User: The target is an AraC-type DNA-binding protein from Asanoa hainanensis.

Target sequence: MESADQYSPDDAKGLAQVLVDLVVSVLAQFDAASDAQHRLLHLKALDFIENHLTDPGLTPEGVAAAQSVSLRYLQMLFREQGWTIAGLIRQRRLERCRRELCEDTFRRRSVAAIGARWGFGDAAAFSRAFKRAFGTPPGEYRQRHATR

Starting minibinder: MHHLERYAEILEDALESVREVLDRVERRRRHHHHHHHHHHRDEEEIRILRMLLMMLETQIKFLEELERA

Folding the sequences together gives this model.
Amino acid sequence: MESADQYSPDDAKGLAQVLVDLVVSVLAQFDAASDAQHRLLHLKALDFIENHLTDPGLTPEGVAAAQSVSLRYLQMLFREQGWTIAGLIRQRRLERCRRELCEDTFRRRSVAAIGARWGFGDAAAFSRAFKRAFGTPPGEYRQRHATR
Amino acid sequence: MHHLERYAEILEDALESVREVLDRVERRRRHHHHHHHHHHRDEEEIRILRMLLMMLETQIKFLEELERA
Repeated sequence: MESADQYSPDDAKGLAQVLVDLVVSVLAQFDAASDAQHRLLHLKALDFIENHLTDPGLTPEGVAAAQSVSLRYLQMLFREQGWTIAGLIRQRRLERCRRELCEDTFRRRSVAAIGARWGFGDAAAFSRAFKRAFGTPPGEYRQRHATR
Repeated sequence: MHHLERYAEILEDALESVREVLDRVERRRRHHHHHHHHHHRDEEEIRILRMLLMMLETQIKFLEELERA
């Protein structure tokens, strides 16, 4: 059993992605698998979104194209979980901004720069969206957590 | 590194999905009339689904070990 040094976290991630793709492809041939196929496709789309959040070109159309399905079909699956695709992208980006606002590593970056890193090009719009999501503006959020 | 936890979760959901399909195919096999052609197809599908389960379980354990390292 001598394989530990040849296996990196990136190799494990790649193998997990290939395995999920294989499962999706196989289940597509099974009549009994309709609900399972929908759930796995939704999970694959979520994974794609997480890996591309910093890309300002990330769109619902791009997510659907990456999954080789129509946008209408993928949006139907997301709505079953209570989300639009665009709404989920926005929410996940805001959560990443919130996390970075609290990290010492990003202390020197302006609030606007953190928003821009996660795809919010308009600082005023970012601030309003952040406040709507978390209850306080991002500058105040960082200040409160830095003093605690 | 926190991506490995999320991939383990995705694989766990895939595992559960495959188990659900396997249950449905096994129930179908039990309700099939005594036609040999249906039993052959059902057995092939069950074999495939069990192979997928084993691959998923193995990869999940491997990811969990990497996460500890």

All structures and binding effects here come from computation rather than experiment. What does A14T+E45Q do in the first round?

Expert: Predicted affinity increases with A14T+E45Q. On the binder's first helix, A14 only grazes target L40, whereas threonine reaches both V23 and L40 of the target. On the second helix, residue 45 lies against target F30 before and after. Better filling at position 14 is a plausible cause, though neither mutation is tested alone. Both enter the parent sequence, the best design so far.

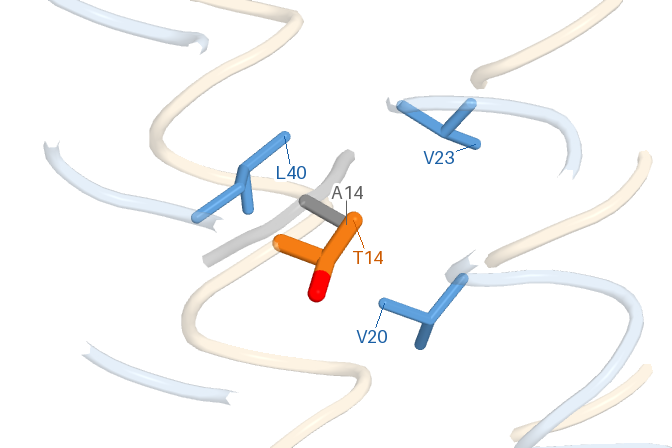
A14T is shown with target V20, V23 and L40, the old side chain in gray, the new in orange and target residues in blue. Throughout, dashed lines are the polar contacts of just the one model drawn; the text goes by what most predictions agree on, which may be fewer bonds.

User: What about L49A?

Expert: L49A brings a large predicted loss. Binder L49, on the second helix, rests against target F30, and with alanine there the binder cannot be placed reliably. A methyl group is probably too short to cover the aromatic ring. Leucine stays.

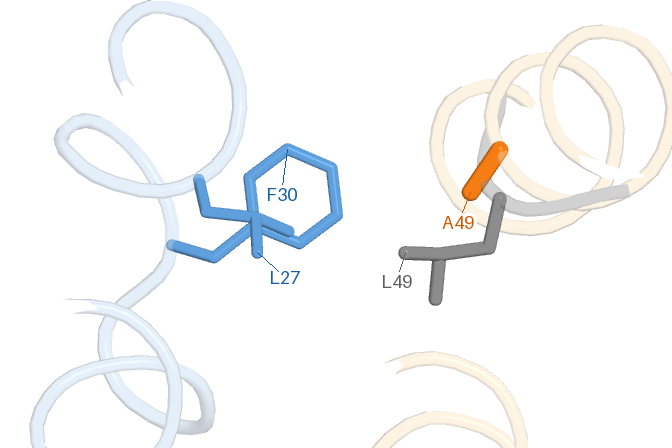
L49A is overlaid on the parent's pose beside target L27 and F30.

User: How does Y7F+L11K fare?

Expert: The pair is computed to be strongly unfavorable and is dropped. In the parent's first helix, Y7 touches target K13, A16 and Q17 and hydrogen-bonds to D47 and N51, while binder L11 meets target A16. The variant has no trustworthy bound structure. Losing the hydroxyl, putting a charge against a nonpolar surface, or both could be responsible.

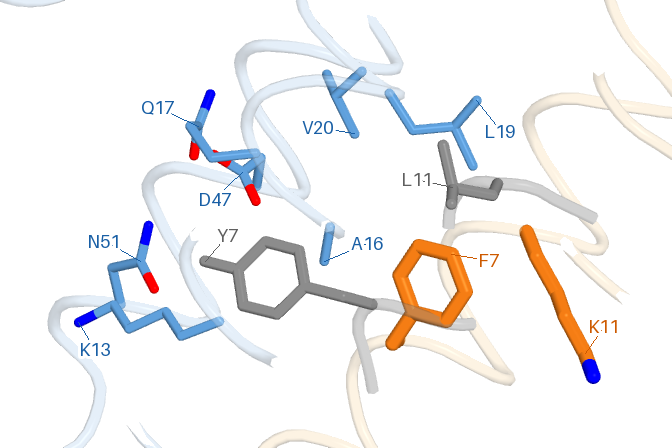
Y7F+L11K appears with target K13, A16, Q17, D47 and N51.

User: And V21E+M55L?

Expert: The modelled interaction gets much weaker, so the parent sequence stands. Binder V21 normally touches target A33, and binder M55 lies on target L19. Glutamate adds charge at a nonpolar contact, and leucine is shorter and more branched than methionine, but with no dependable model of the complex their effects cannot be separated.

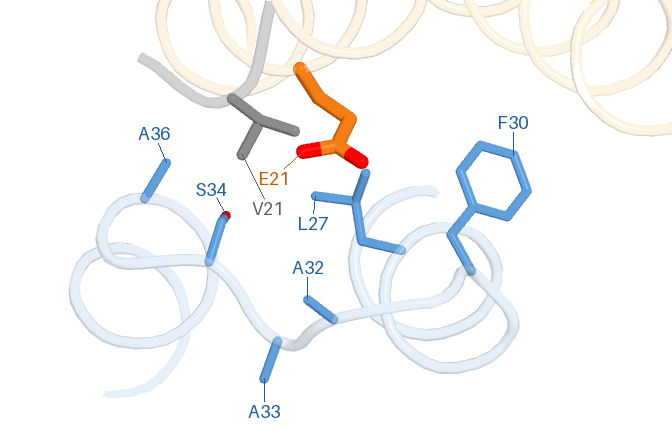
V21E is drawn among target L27, F30, A32 and A33.

User: What happens with Y7E+D13I?

Expert: Predicted affinity is about unchanged. Binder E7 gives up tyrosine's hydrogen bonds and forms a salt bridge with target K13, but also sits near the negative charge of target D47. Binder residue 13 touches target L43 as either aspartate or isoleucine. Gains and losses may cancel, and neither mutation is kept.

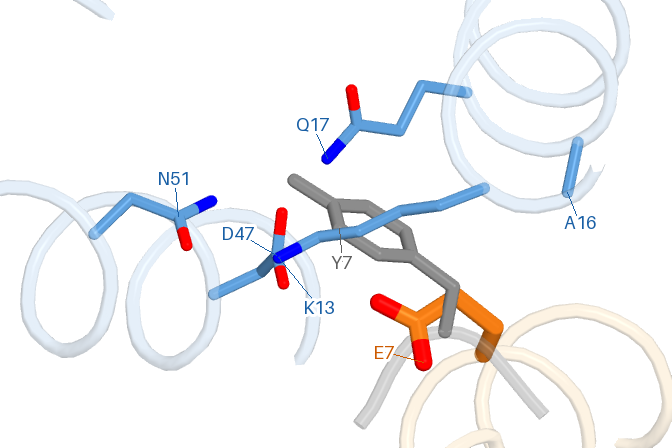
Y7E is shown with target K13, D47 and N51.

User: What does the round with T14W give?

Expert: T14W is predicted to be harmful. Threonine contacts target V23 and L40, while tryptophan spreads across V20, V23, V24, L27, A36 and R39. However, the binder shifts, losing its Y7 hydrogen bond to target N51 and the contacts of its I10 and D13 with target D47 and L43. The ring seems too bulky to fit without disturbing its neighbors, so T14 remains.

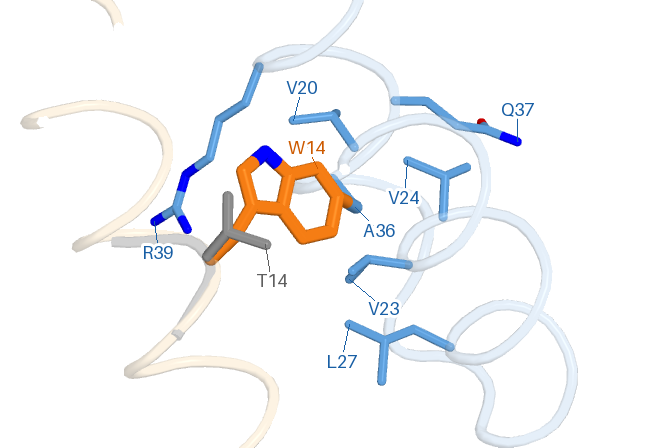
T14W is shown near target V20, V23, L27 and R39, with the old binder overlaid on the new pose.

User: And tryptophan at position 21, V21W?

Expert: Predicted affinity decreases with V21W. The side chain trades target A33 for L27, F30 and A32, and the binder moves. Its Y7 loses target A16 and N51, and its I10 loses target D47. The extra local packing apparently fails to repay the disruption along the helix, and valine is retained.

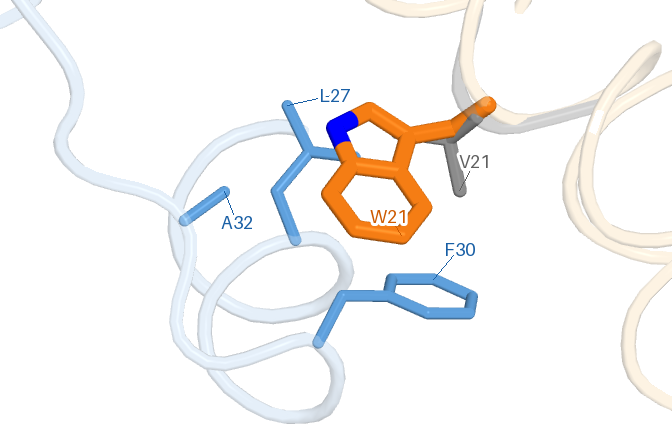
V21W appears beside target L27, F30 and A32, with the old binder superimposed on the new pose.

User: What is the effect of F62L?

Expert: F62L is computed to be unfavorable and is set aside. Binder F62, late in the second helix, leans on the target's Y7, whereas leucine makes no lasting contact. Some first-helix contacts with target D47 and N51 also disappear. The aromatic ring's reach probably helps seat this end of the binder.

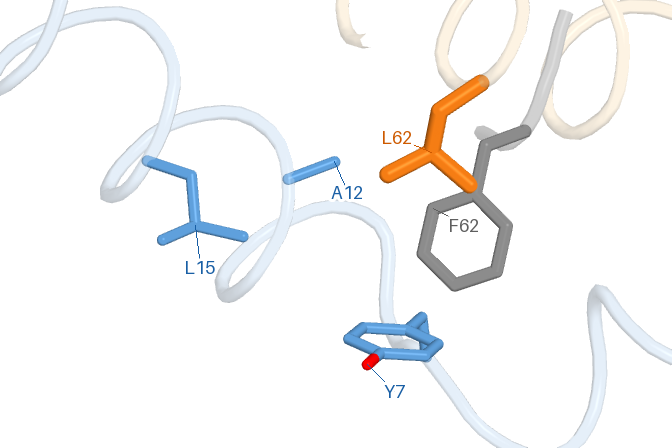
F62L is drawn with target Y7, A12 and L15.

User: How about I10L+S17I?

Expert: This round gives a large predicted gain. Where binder I10 touches only target D47, leucine also reaches V20 and L43. Binder I17 gives up serine's hydrogen bond to target R39 but lies against A36, R39 and L40. Together they appear to fit the first helix more closely to a largely hydrophobic surface, though their separate shares are unknown. Both join the parent sequence.

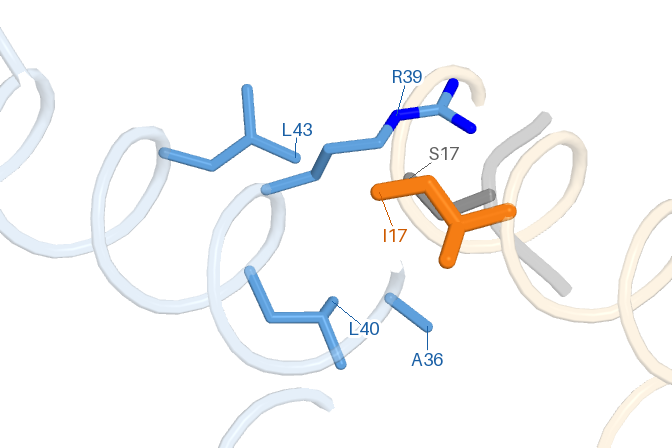
S17I is shown among target A36, R39, L40 and L43.

User: What does L10R+I17N do at the same positions?

Expert: Predicted affinity decreases sharply, and no reliable binding arrangement emerges. Arginine brings a charge to where leucine meets target V20 and L43, and asparagine brings a polar amide to where isoleucine meets target A36 and L40. Burying such groups without partners is costly, which may explain the result. L10 and I17 stay.

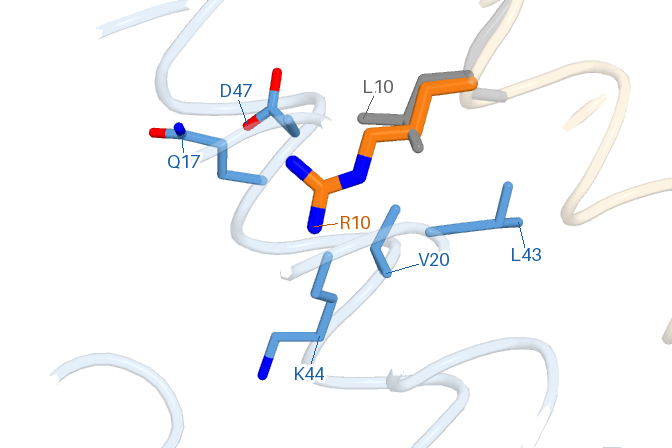
L10R is laid onto the parent's pose near target V20, L43 and D47.

User: What about Y7P?

Expert: The modelled interaction gets stronger with Y7P, which is carried forward. Proline touches target A12 and K13, giving up tyrosine's hydrogen bonds to D47 and N51. The preceding binder loop changes partners: R6 loses its salt bridge to target D47, while H3 hydrogen-bonds to target R92 and L4 settles against target L43 and L46. Proline is well tolerated at the start of a helix, and its rigidity may favor this loop arrangement.

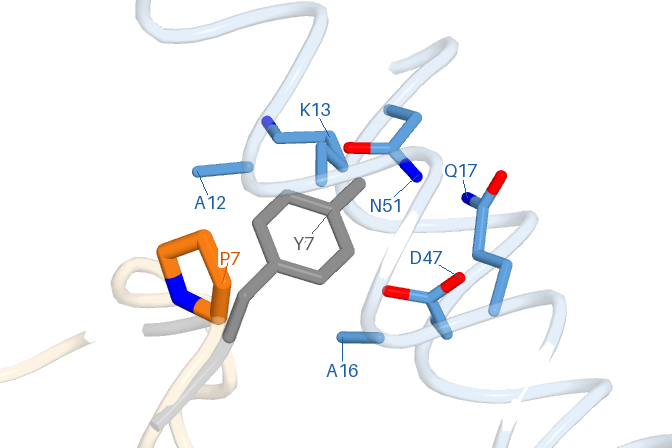
Y7P appears with target A12, K13, D47 and N51.

User: How does E20D compare?

Expert: E20D is predicted to be harmless, with no clear benefit. Either acid at this first-helix position forms a salt bridge with target R39, suggesting that the flexible arginine accommodates both lengths. The parent sequence keeps E20.

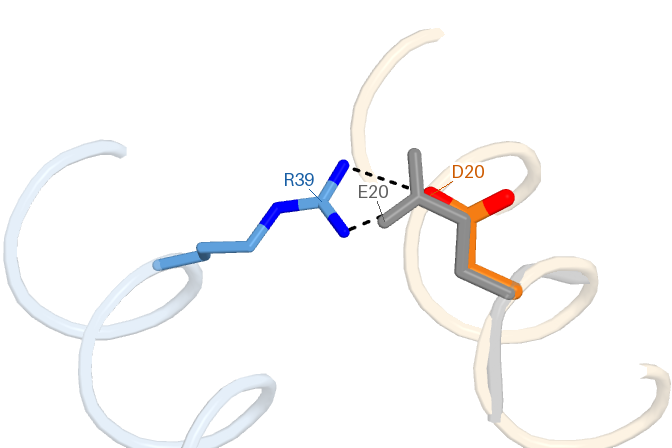
E20D is shown beside target R39.

User: And L49Y+L52K?

Expert: This pair is predicted to be very harmful and is discarded. The binder's two leucines cover target F30 and V26, respectively, and the variant cannot be positioned with confidence. A larger, more polar ring and a charged lysine may each suit this hydrophobic patch poorly.

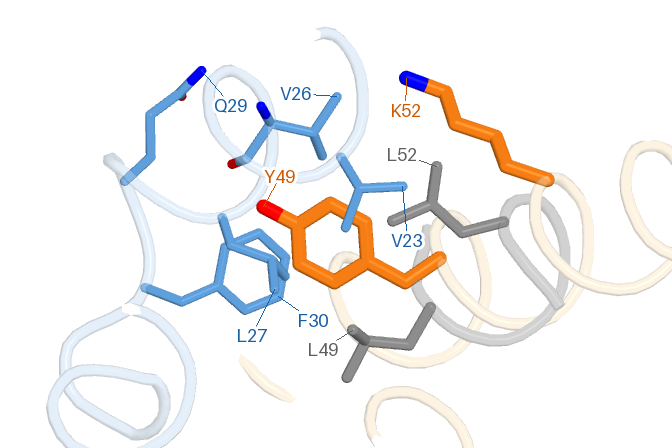
L49Y+L52K is overlaid on the parent's pose near target V26, L27 and F30.

User: What comes of P7V?

Expert: P7V gives a predicted loss. Valine keeps the contact with target K13 but not A12. Binder R6 returns to target D47 and N51, while binder H3 and L4 let go of target R92, L43 and L46. This reversal supports the idea that proline's backbone constraint matters more than its small size. P7 stays.

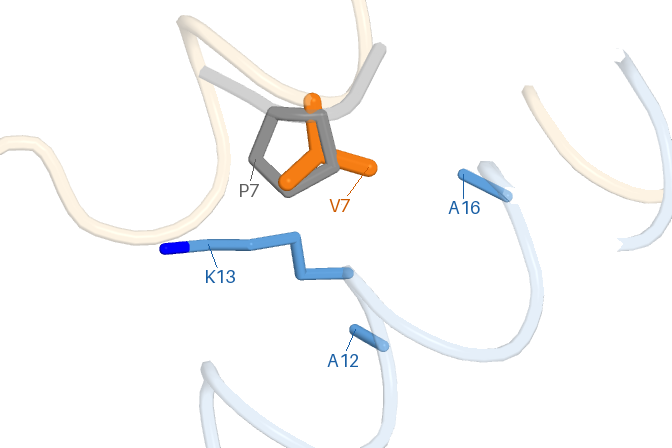
P7V is drawn with target A12, K13 and A16.

User: What does H2Y change?

Expert: H2Y leaves the modelled interaction about as strong as before. In the binder's opening loop, histidine only brushes target L46, while tyrosine rests on it and adds a backbone hydrogen bond with target R92. The contacts do not explain the lack of improvement, and the mutation is not adopted.

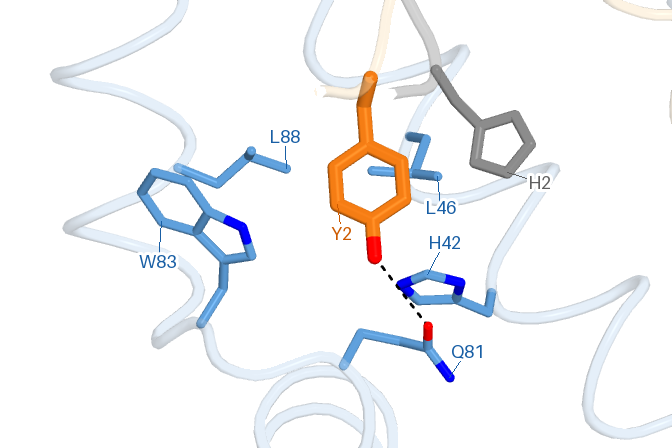
H2Y appears among target H42, L46, W83 and L88.

User: And L10A+L49M?

Expert: The combination is computed to be highly unfavorable and is not kept. Binder L10 contacts target A16, Q17, V20, L43 and D47, and alanine holds none of them steadily. The salt bridge from binder E5 to target R92 also goes. Binder M49 still covers target F30 and adds L27, so L10A is the likelier cause, although it is not isolated.

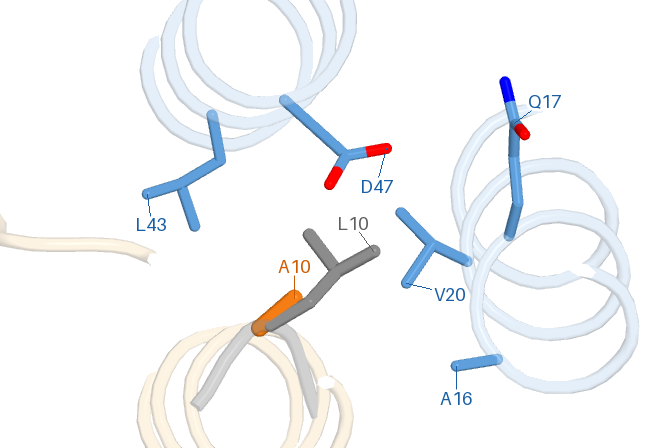
L10A is shown with target A16, Q17, V20, L43 and D47.

User: Which design is best overall, and what does this target want from a binder?

Expert: The best carries Y7P+I10L+A14T+S17I+E45Q, with a large predicted gain over the start and a confidently modelled interface.

Final sequence: MHHLERPAELLEDTLEIVREVLDRVERRRRHHHHHHHHHHRDEEQIRILRMLLMMLETQIKFLEELERA

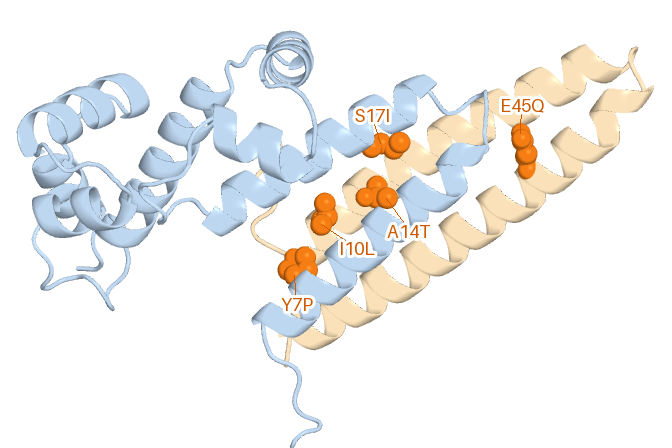
The final complex shows the target in pale blue, the binder in pale orange and side chains that differ from the start as orange spheres.

User: Which features do the predictions favor?

Expert: They favor a first helix with medium-sized, mostly nonpolar side chains facing the target: L10 against target V20 and L43, T14 against V23, and I17 against A36, R39 and L40. These arrive in paired mutations, so individual credit is uncertain. Proline is preferred at binder position 7, where it appears to help the preceding loop reach target L43, L46 and R92. Either acid at position 20 can pair with target R39.

On the second helix, the predictions favor keeping L49 and L52 over target F30 and V26, and aromatic F62 against target Y7. They disfavor shrinking binder L49 or F62, and probably L10, as well as tryptophan at 14 or 21, which adds contacts but displaces the binder. Every pair that puts a charge at binder position 10, 11, 21 or 52 brings a large predicted loss, so those sites are probably best left nonpolar.